A tryptophan on a β-strand marked the centre of the binding site, with a phenylalanine, a leucine and several charged side chains around it. It belonged to the target, a phage ABA sandwich domain-containing protein from Sporolactobacillus laevolacticus. All structures and effects on binding described here were predicted by computer, not measured.

Target sequence: MTTLEIDKKLARFLHPTWYLTTVTNGKTKKTWKQFVDPKENELVDWNPSEDMRSAWEVAEHIGLIRLESFLDGTWLATCGPYRSWGKTAPLAICQAAIEAFEGSKSDE

Starting minibinder, 81 residues: SAEEAAAVLEAMKKLTASIHEFLMSEDESQADVLISKAEGLIEKYGGDPKYAQIVRLARLLKEDAQNEKEKLKRKREAAEQ

Structure prediction before any mutation:
């Protein structure tokens, strides 16, 4: 699963009205995908798979219990019964969050 | 050794993934195997401070598997009423 796919999946849970658009820098001609909040009609800087500030919002929402680094540079995030490894702290948080959201849905 | 430490950590990652699959599949038959794997790691490394982080995780994974086993047992017994 790519970082973009992870961010899209989390947005469905946390920000379900947001959608992705393609943004172009007029000077550099670089393009990227970015979320739009249609209620405010604004581009939002939200990429929890790669950015710890965005991941922190996810962690707070899911009630992250523990975030732990290991000697090989990998991370383990814990939310309730859900424990997920990631090669970065944001990724571990995001993967634990996806499991928590999907596990909570199946209990319904 | 460095090779052993890497191998133990890889075993923990596999066990974590197996327990996640157990939690999602709700297949009671996996519970005792997973608990036994966690107990094996705890027994082998439990006295070695170099592996204290791994052993603590193994204890948590054992508890996760035990809790899910009990939840599935209750769910099965309720369905048999």
């Amino acid at each position: 699963m790519t970082t973009l796919e992870i961010d899209k999946k989390l947005a469905r849970f946390l920000h379900p009205t947001w959608y992705l658009t393609t943004v172009t820098n007029g000077k550099t001609k670089k393009t990227w995908k970015q979320f739009v909040d249609p209620k405010e009609n604004e581009l939002v800087d939200w990429n929890p798979s790669e950015d710890m500030r965005s991941a922190w919002e996810v962690a707070e929402h899911i009630g992250l219990i523990r975030l732990e680094s290991f000697l090989d540079g990998t991370w383990l995030a814990t939310c309730g019964p859900y424990r997920s490894w990631g090669k970065t702290a944001p990724l571990a948080i995001c993967q634990a969050a996806i499991e928590a959201f999907e596990g909570s849905k199946s209990d319904e | 050794s460095a090779e052993e430490a890497a191998a133990v950590l890889e075993a923990m990652k596999k066990l974590t993934a197996s327990i996640h699959e157990f939690l999602m599949s709700e297949d009671e038959s996996q519970a005792d195997v997973l608990i036994s794997k966690a107990e094996g790691l705890i027994e082998k490394y439990g006295g070695d401070p170099k592996y204290a982080q791994i052993v603590r995780l193994a204890r948590l994974l054992k508890e996760d598997a035990q809790n899910e086993k009990e939840k599935l047992k209750r769910k099965r017994e309720a369905a048999e009423q």

The binder met the target with two helices. From helix 1, L9, K13 and T16 surrounded that tryptophan, W85, while H20 reached the target's E99. From helix 3, Q53, I54 and L57 covered the target's F70, L76 and W85, R56 paired with its E68, and L60 and D64 met its R83.

The first variant, L60A+D64Y, changed both helix 3 partners of the target's R83: L60 had rested against it, and D64 had formed a salt bridge with it. The variant scored far below the starting design. No reliable bound arrangement emerged, so new contacts could not be read. Arginine offers both a hydrocarbon stem and a charged tip, and losing a partner for each was probably too costly.

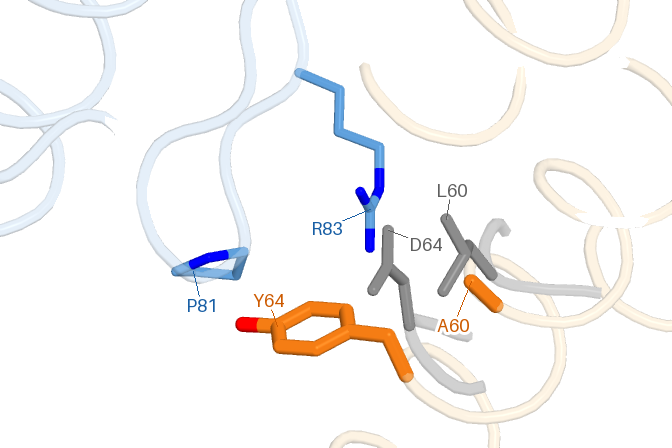
L60A+D64Y overlaid on the earlier pose near P81 and R83, with old side chains in gray, new ones in orange and target residues in blue. Only one of the repeated predictions is pictured each time, with dashes for its possible hydrogen bonds; the discussion ignores those that don't recur across predictions.

In M12A+M24K, both on helix 1, the first methionine had only grazed the target's W85 and the second had made no lasting contact. This variant scored above the start and became the best design so far. A12 stayed clear of the target, while K24 formed a salt bridge with its E99. The new charge pair plausibly outweighed some packing lost by the binder's L9 and K13, although neither mutation was tested alone.

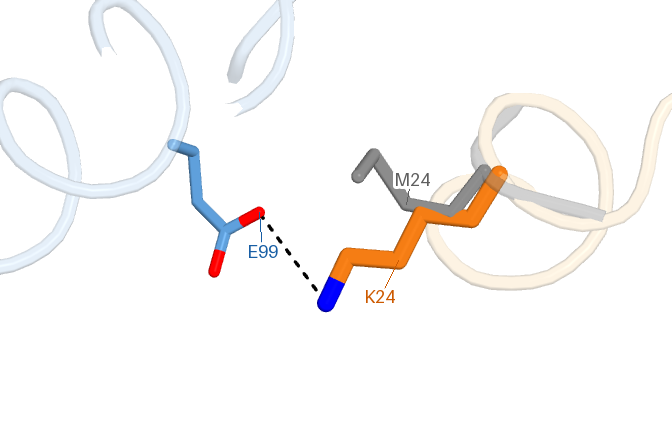
M24K and the target's E99.

A5L, added to that design, enlarged a helix 1 alanine that had no stable contact with the target. It scored above the best design so far and was kept. L5 lay against L71 in a target loop, and the binder's L57 gained contact with the target's F70. The longer side chain likely extended the hydrophobic part of the interface.

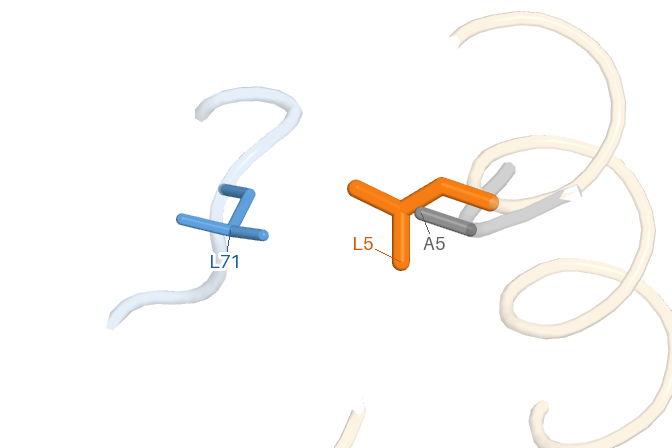
A5L beside the target's L71.

L23F put an aromatic ring where a helix 1 leucine had leaned on the target's loop residue P81. The variant scored about level with the best design so far, and leucine stayed. F23 touched the same proline, while the binder's H20 lost contact with the target's Y82. The ring apparently offered little that leucine had not already supplied.

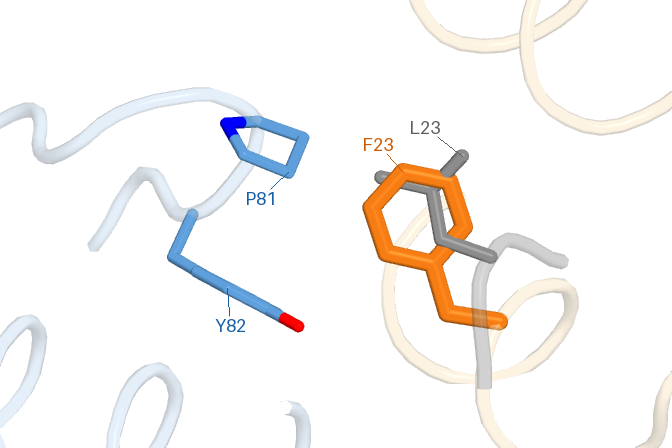
L23F with P81 and Y82 of the target.

T16V+L57E altered both helices. T16 had touched the target's R83 and W85 and hydrogen-bonded to the latter, while L57 had covered its F70, L76 and W85. The pair scored roughly even with the best design so far and was not adopted. V16 kept the packing without the hydrogen bond. E57 still touched the target's L76 and formed a salt bridge with its R66, but sat close to its negatively charged E68. With other contacts shifting both ways, gains and losses may have cancelled.

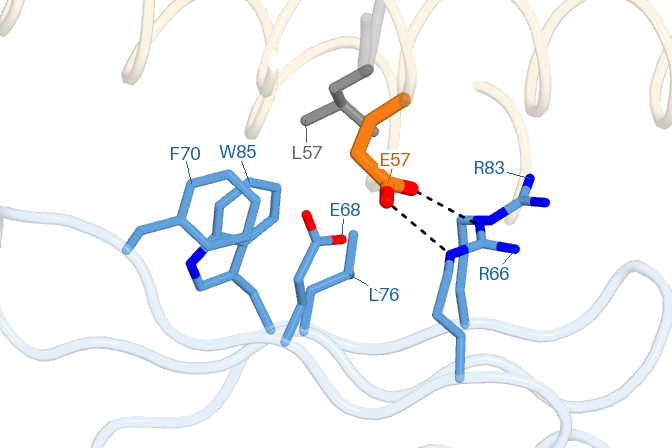
L57E among the target's R66, E68, F70, L76, R83 and W85.

Next, T16A shortened the same threonine that lay across the target's R83 and W85. The result was far below the best design so far. A16 hardly reached W85, and farther along the helix, H20 and K24 lost their polar bonds to the target's E99. Since the valine-containing variant had held level, threonine's branched shape probably mattered more than its hydroxyl group.

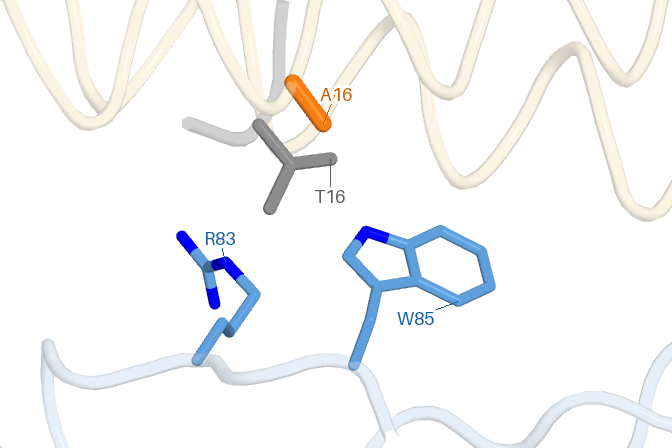
T16A against the target's R83 and W85.

L23G+R56Y replaced the leucine on the target's P81 and the helix 3 arginine that paired with its E68 while lying near its R66. This combination scored below the best design so far. G23 made no lasting contact, Y56 rested on R66 without the salt bridge, and the binder's K24 lost its own bridge. Lost packing, lost charge pairs and glycine's tendency to loosen helices could each have contributed.

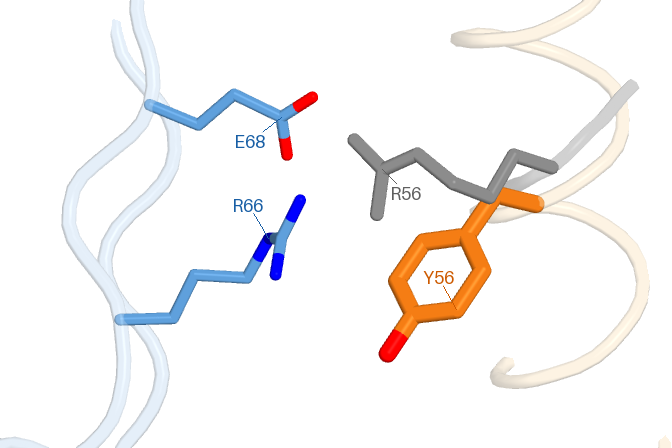
R56Y near R66 and E68 of the target.

H20L exchanged a helix 1 histidine that had touched the target's Y82 and E99 and hydrogen-bonded to E99. Scoring above the best design so far, it was carried forward with the earlier accepted mutations. L20 simply lay against E99, so the contacts did not explain the gain. Leucine may have fitted the space better or steadied the helix.

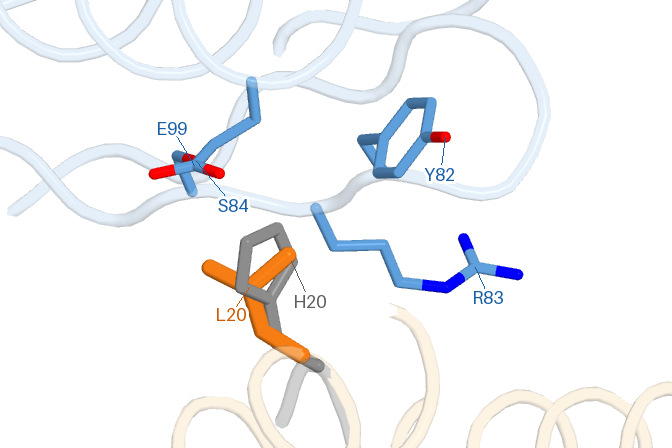
H20L facing the target's Y82, R83, S84 and E99.

On helix 3, L61F enlarged a leucine that had only brushed the target's R83. The variant fell far below the best design so far. F61 now pressed on R83, and the binder's L9 regained contact with the target's W85. These added contacts did not account for the drop, though the ring might have disturbed the packing between the binder's own helices.

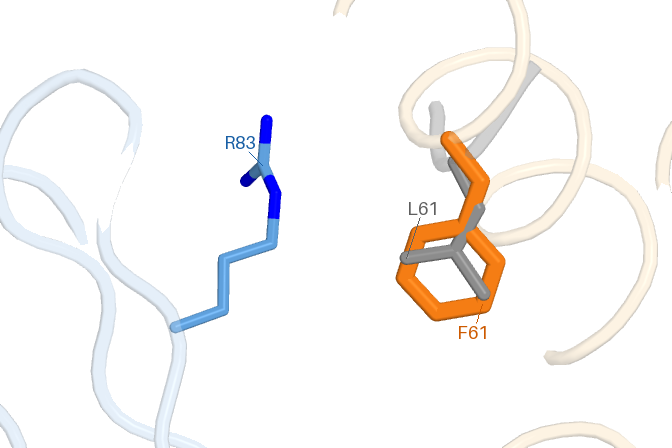
L61F next to the target's R83.

L20W placed the largest side chain where leucine had rested on the target's E99. It scored far below the best design so far. W20 touched the target's Y82 and E99 and hydrogen-bonded to E99, but the binder's L23 came away from P81 and Y82, and K24 lost its salt bridge. The bulky ring seemed to win its contacts at its neighbours' expense.

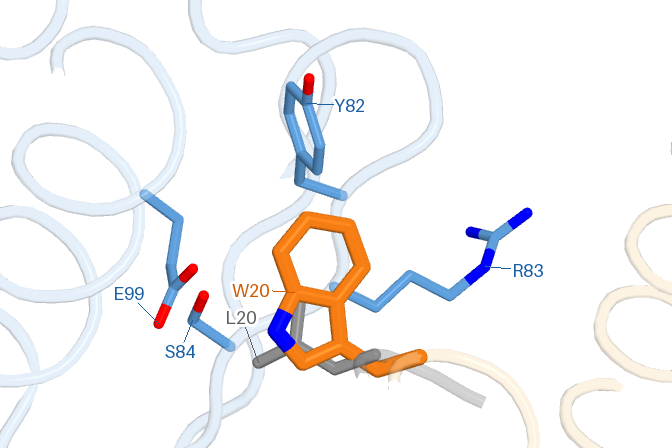
L20W with the target's Y82, R83, S84 and E99.

K13F+L61K removed one lysine and introduced another. K13 had made a salt bridge to the target's D72, a hydrogen bond to its T74 and contact with its W85, whereas L61 had scarcely met its R83. Together the mutations scored far below the best design so far. The binder could not be placed with confidence. Phenylalanine cannot make lysine's polar bonds, and K61 may have brought a positive charge near R83, so either change could have been responsible.

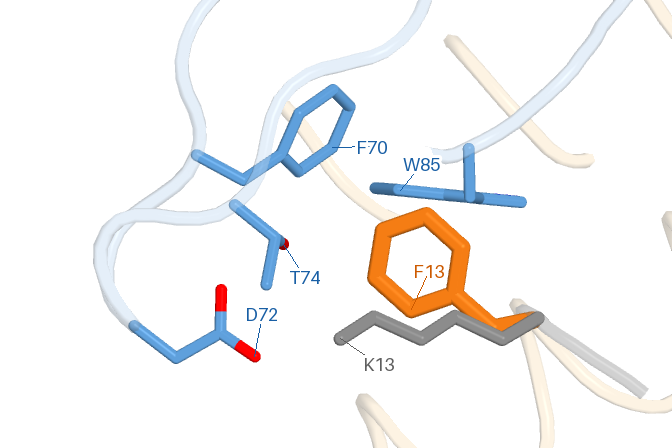
K13F superimposed on the earlier pose, with the target's F70, D72, T74 and W85.

Q53E swapped an amide for an acid on helix 3. Q53 had lain against the target's E68 and F70, hydrogen-bonding to E68 and to the backbone of S69. This variant came in below the best design so far. E53 retained only the F70 contact. Glutamate has nearly the shape of glutamine, so the likely causes were the missing hydrogen-bond donor and a negative charge near E68.

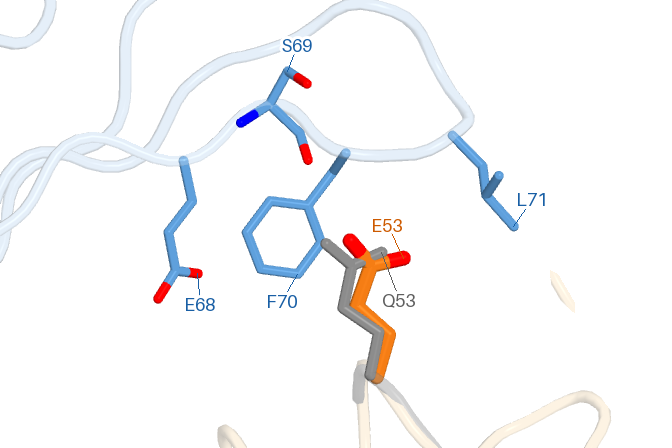
Q53E alongside the target's E68, S69, F70 and L71.

L9A trimmed the helix 1 leucine that sat against the target's F70 and D72. It landed far below the best design so far. A9 made only glancing contact with D72, and the binder's Q53 no longer packed against the target's E68. Alanine was presumably too short to cover the hydrophobic ring of F70.

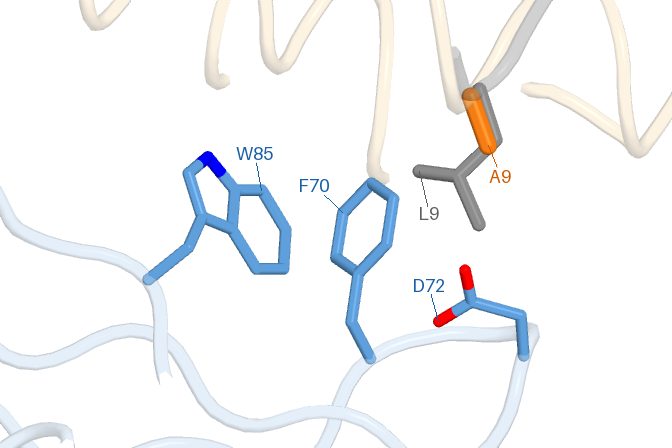
L9A near the target's F70, D72 and W85.

L20H+R56N restored histidine in place of the leucine on the target's E99 and replaced the arginine paired with its E68. The variant scored below the best design so far. H20 recovered its contact with the target's Y82 and its hydrogen bond to E99, while N56 found no stable partner. Histidine had already trailed leucine in a direct comparison, so any further cost from the lost salt bridge remained uncertain.

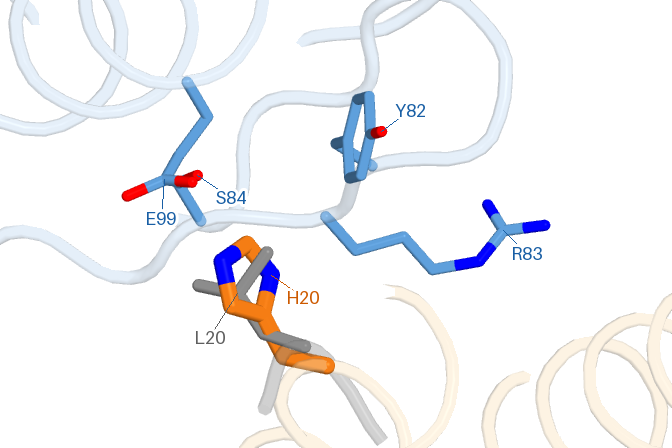
L20H beside Y82, R83, S84 and E99 of the target.

In L23I+D64Q, the leucine had covered the target's P81 and Y82, and the aspartate had paired with its R83. The outcome lay far below the best design so far. I23 just skimmed P81. Q64 hydrogen-bonded to R83 and to the backbone of P81, and the binder's L60 slipped off R83. Neutral hydrogen bonds may have been a poor trade for a charge pair, and isoleucine's branching may have cost it reach.

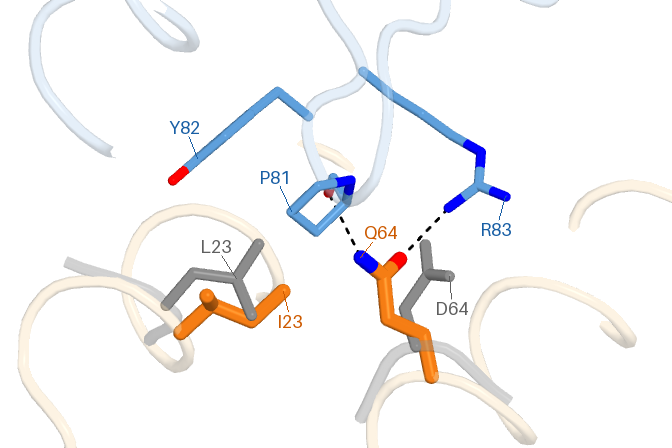
L23I+D64Q around the target's P81, Y82 and R83.

L20R+L60I changed the two leucines that lay on the target's E99 and R83, respectively. It scored far below the best design so far. R20 formed a salt bridge with E99, but I60 almost lost touch with R83, and the binder's L23 left the target's Y82. The new charge pair apparently could not make up for poorer packing, though the two mutations' effects could not be separated.

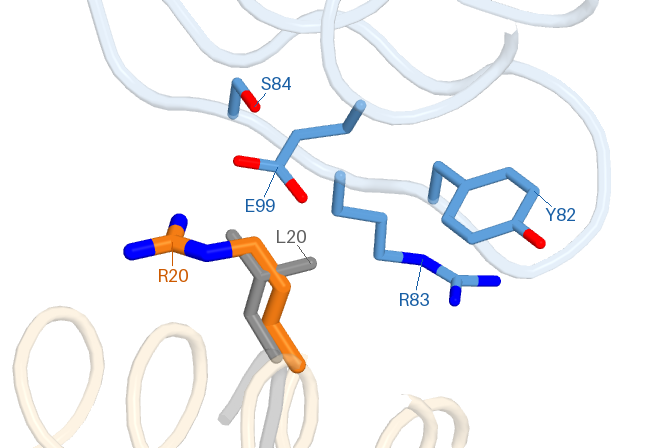
L20R opposite the target's Y82, R83, S84 and E99.

K13N+L23Q put amides in place of the lysine that engaged the target's D72, T74 and W85 and the leucine on its P81 and Y82. This variant dropped far below the best design so far. The modelling gave no dependable complex to inspect. Asparagine is short and uncharged, and glutamine is more polar than leucine, so helix 1 may have lost two anchors at once.

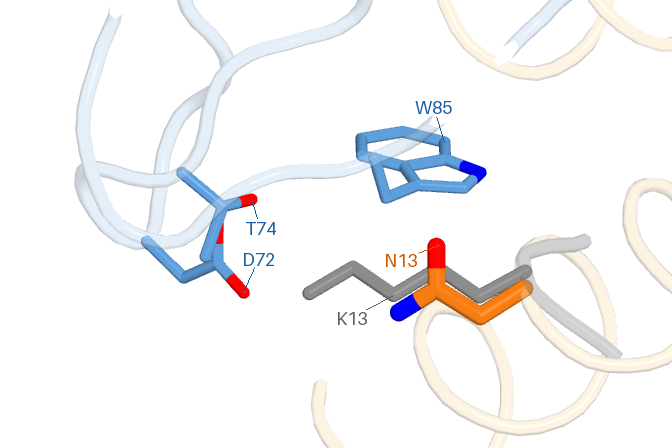
K13N laid over the earlier pose, with the target's D72, T74 and W85.

The best design overall was A5L+M12A+H20L+M24K. It scored far above the start, and its interface was predicted with confidence.

Final sequence: SAEELAAVLEAAKKLTASILEFLKSEDESQADVLISKAEGLIEKYGGDPKYAQIVRLARLLKEDAQNEKEKLKRKREAAEQ

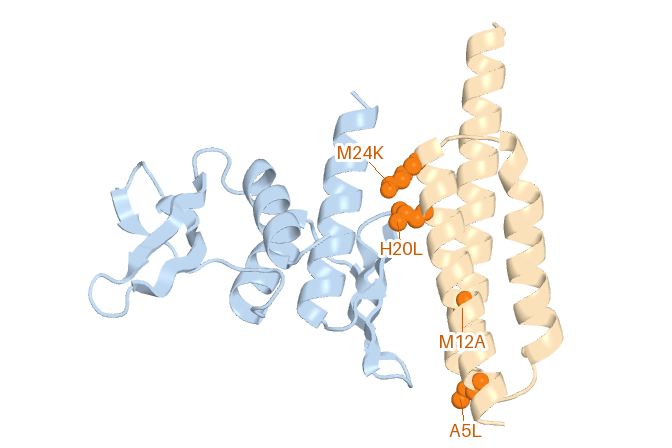
The final complex, with the target in pale blue, the binder in pale orange and the side chains of A5L+M12A+H20L+M24K as orange spheres.

Against this target, the predictions favored close packing over its F70 and W85, surrounded by matched charges. On binder helix 1, that meant leucine at 9 for the target's F70, lysine at 13 for its D72 and T74, and a small branched residue at 16 for its W85. Leucine suited position 5, and leucine or phenylalanine at 23 covered the target's P81. Its E99 was best met by leucine at 20 and lysine at 24, the latter introduced together with alanine at 12. On helix 3, the favored design offered the target's E68 a hydrogen-bond donor at 53 and arginine at 56, covered its L76 and W85 with leucine at 57, and met its R83 with leucine at 60 and aspartate at 64.

The predictions argued against alanine at binder positions 9 or 16, tryptophan at 20, phenylalanine at 61 and an acid at 53. Replacing the binder's K13, R56, L60 or D64 also fared poorly, though each was tested only alongside another mutation. An added contact did not reliably improve predicted binding, especially when neighbouring residues lost theirs.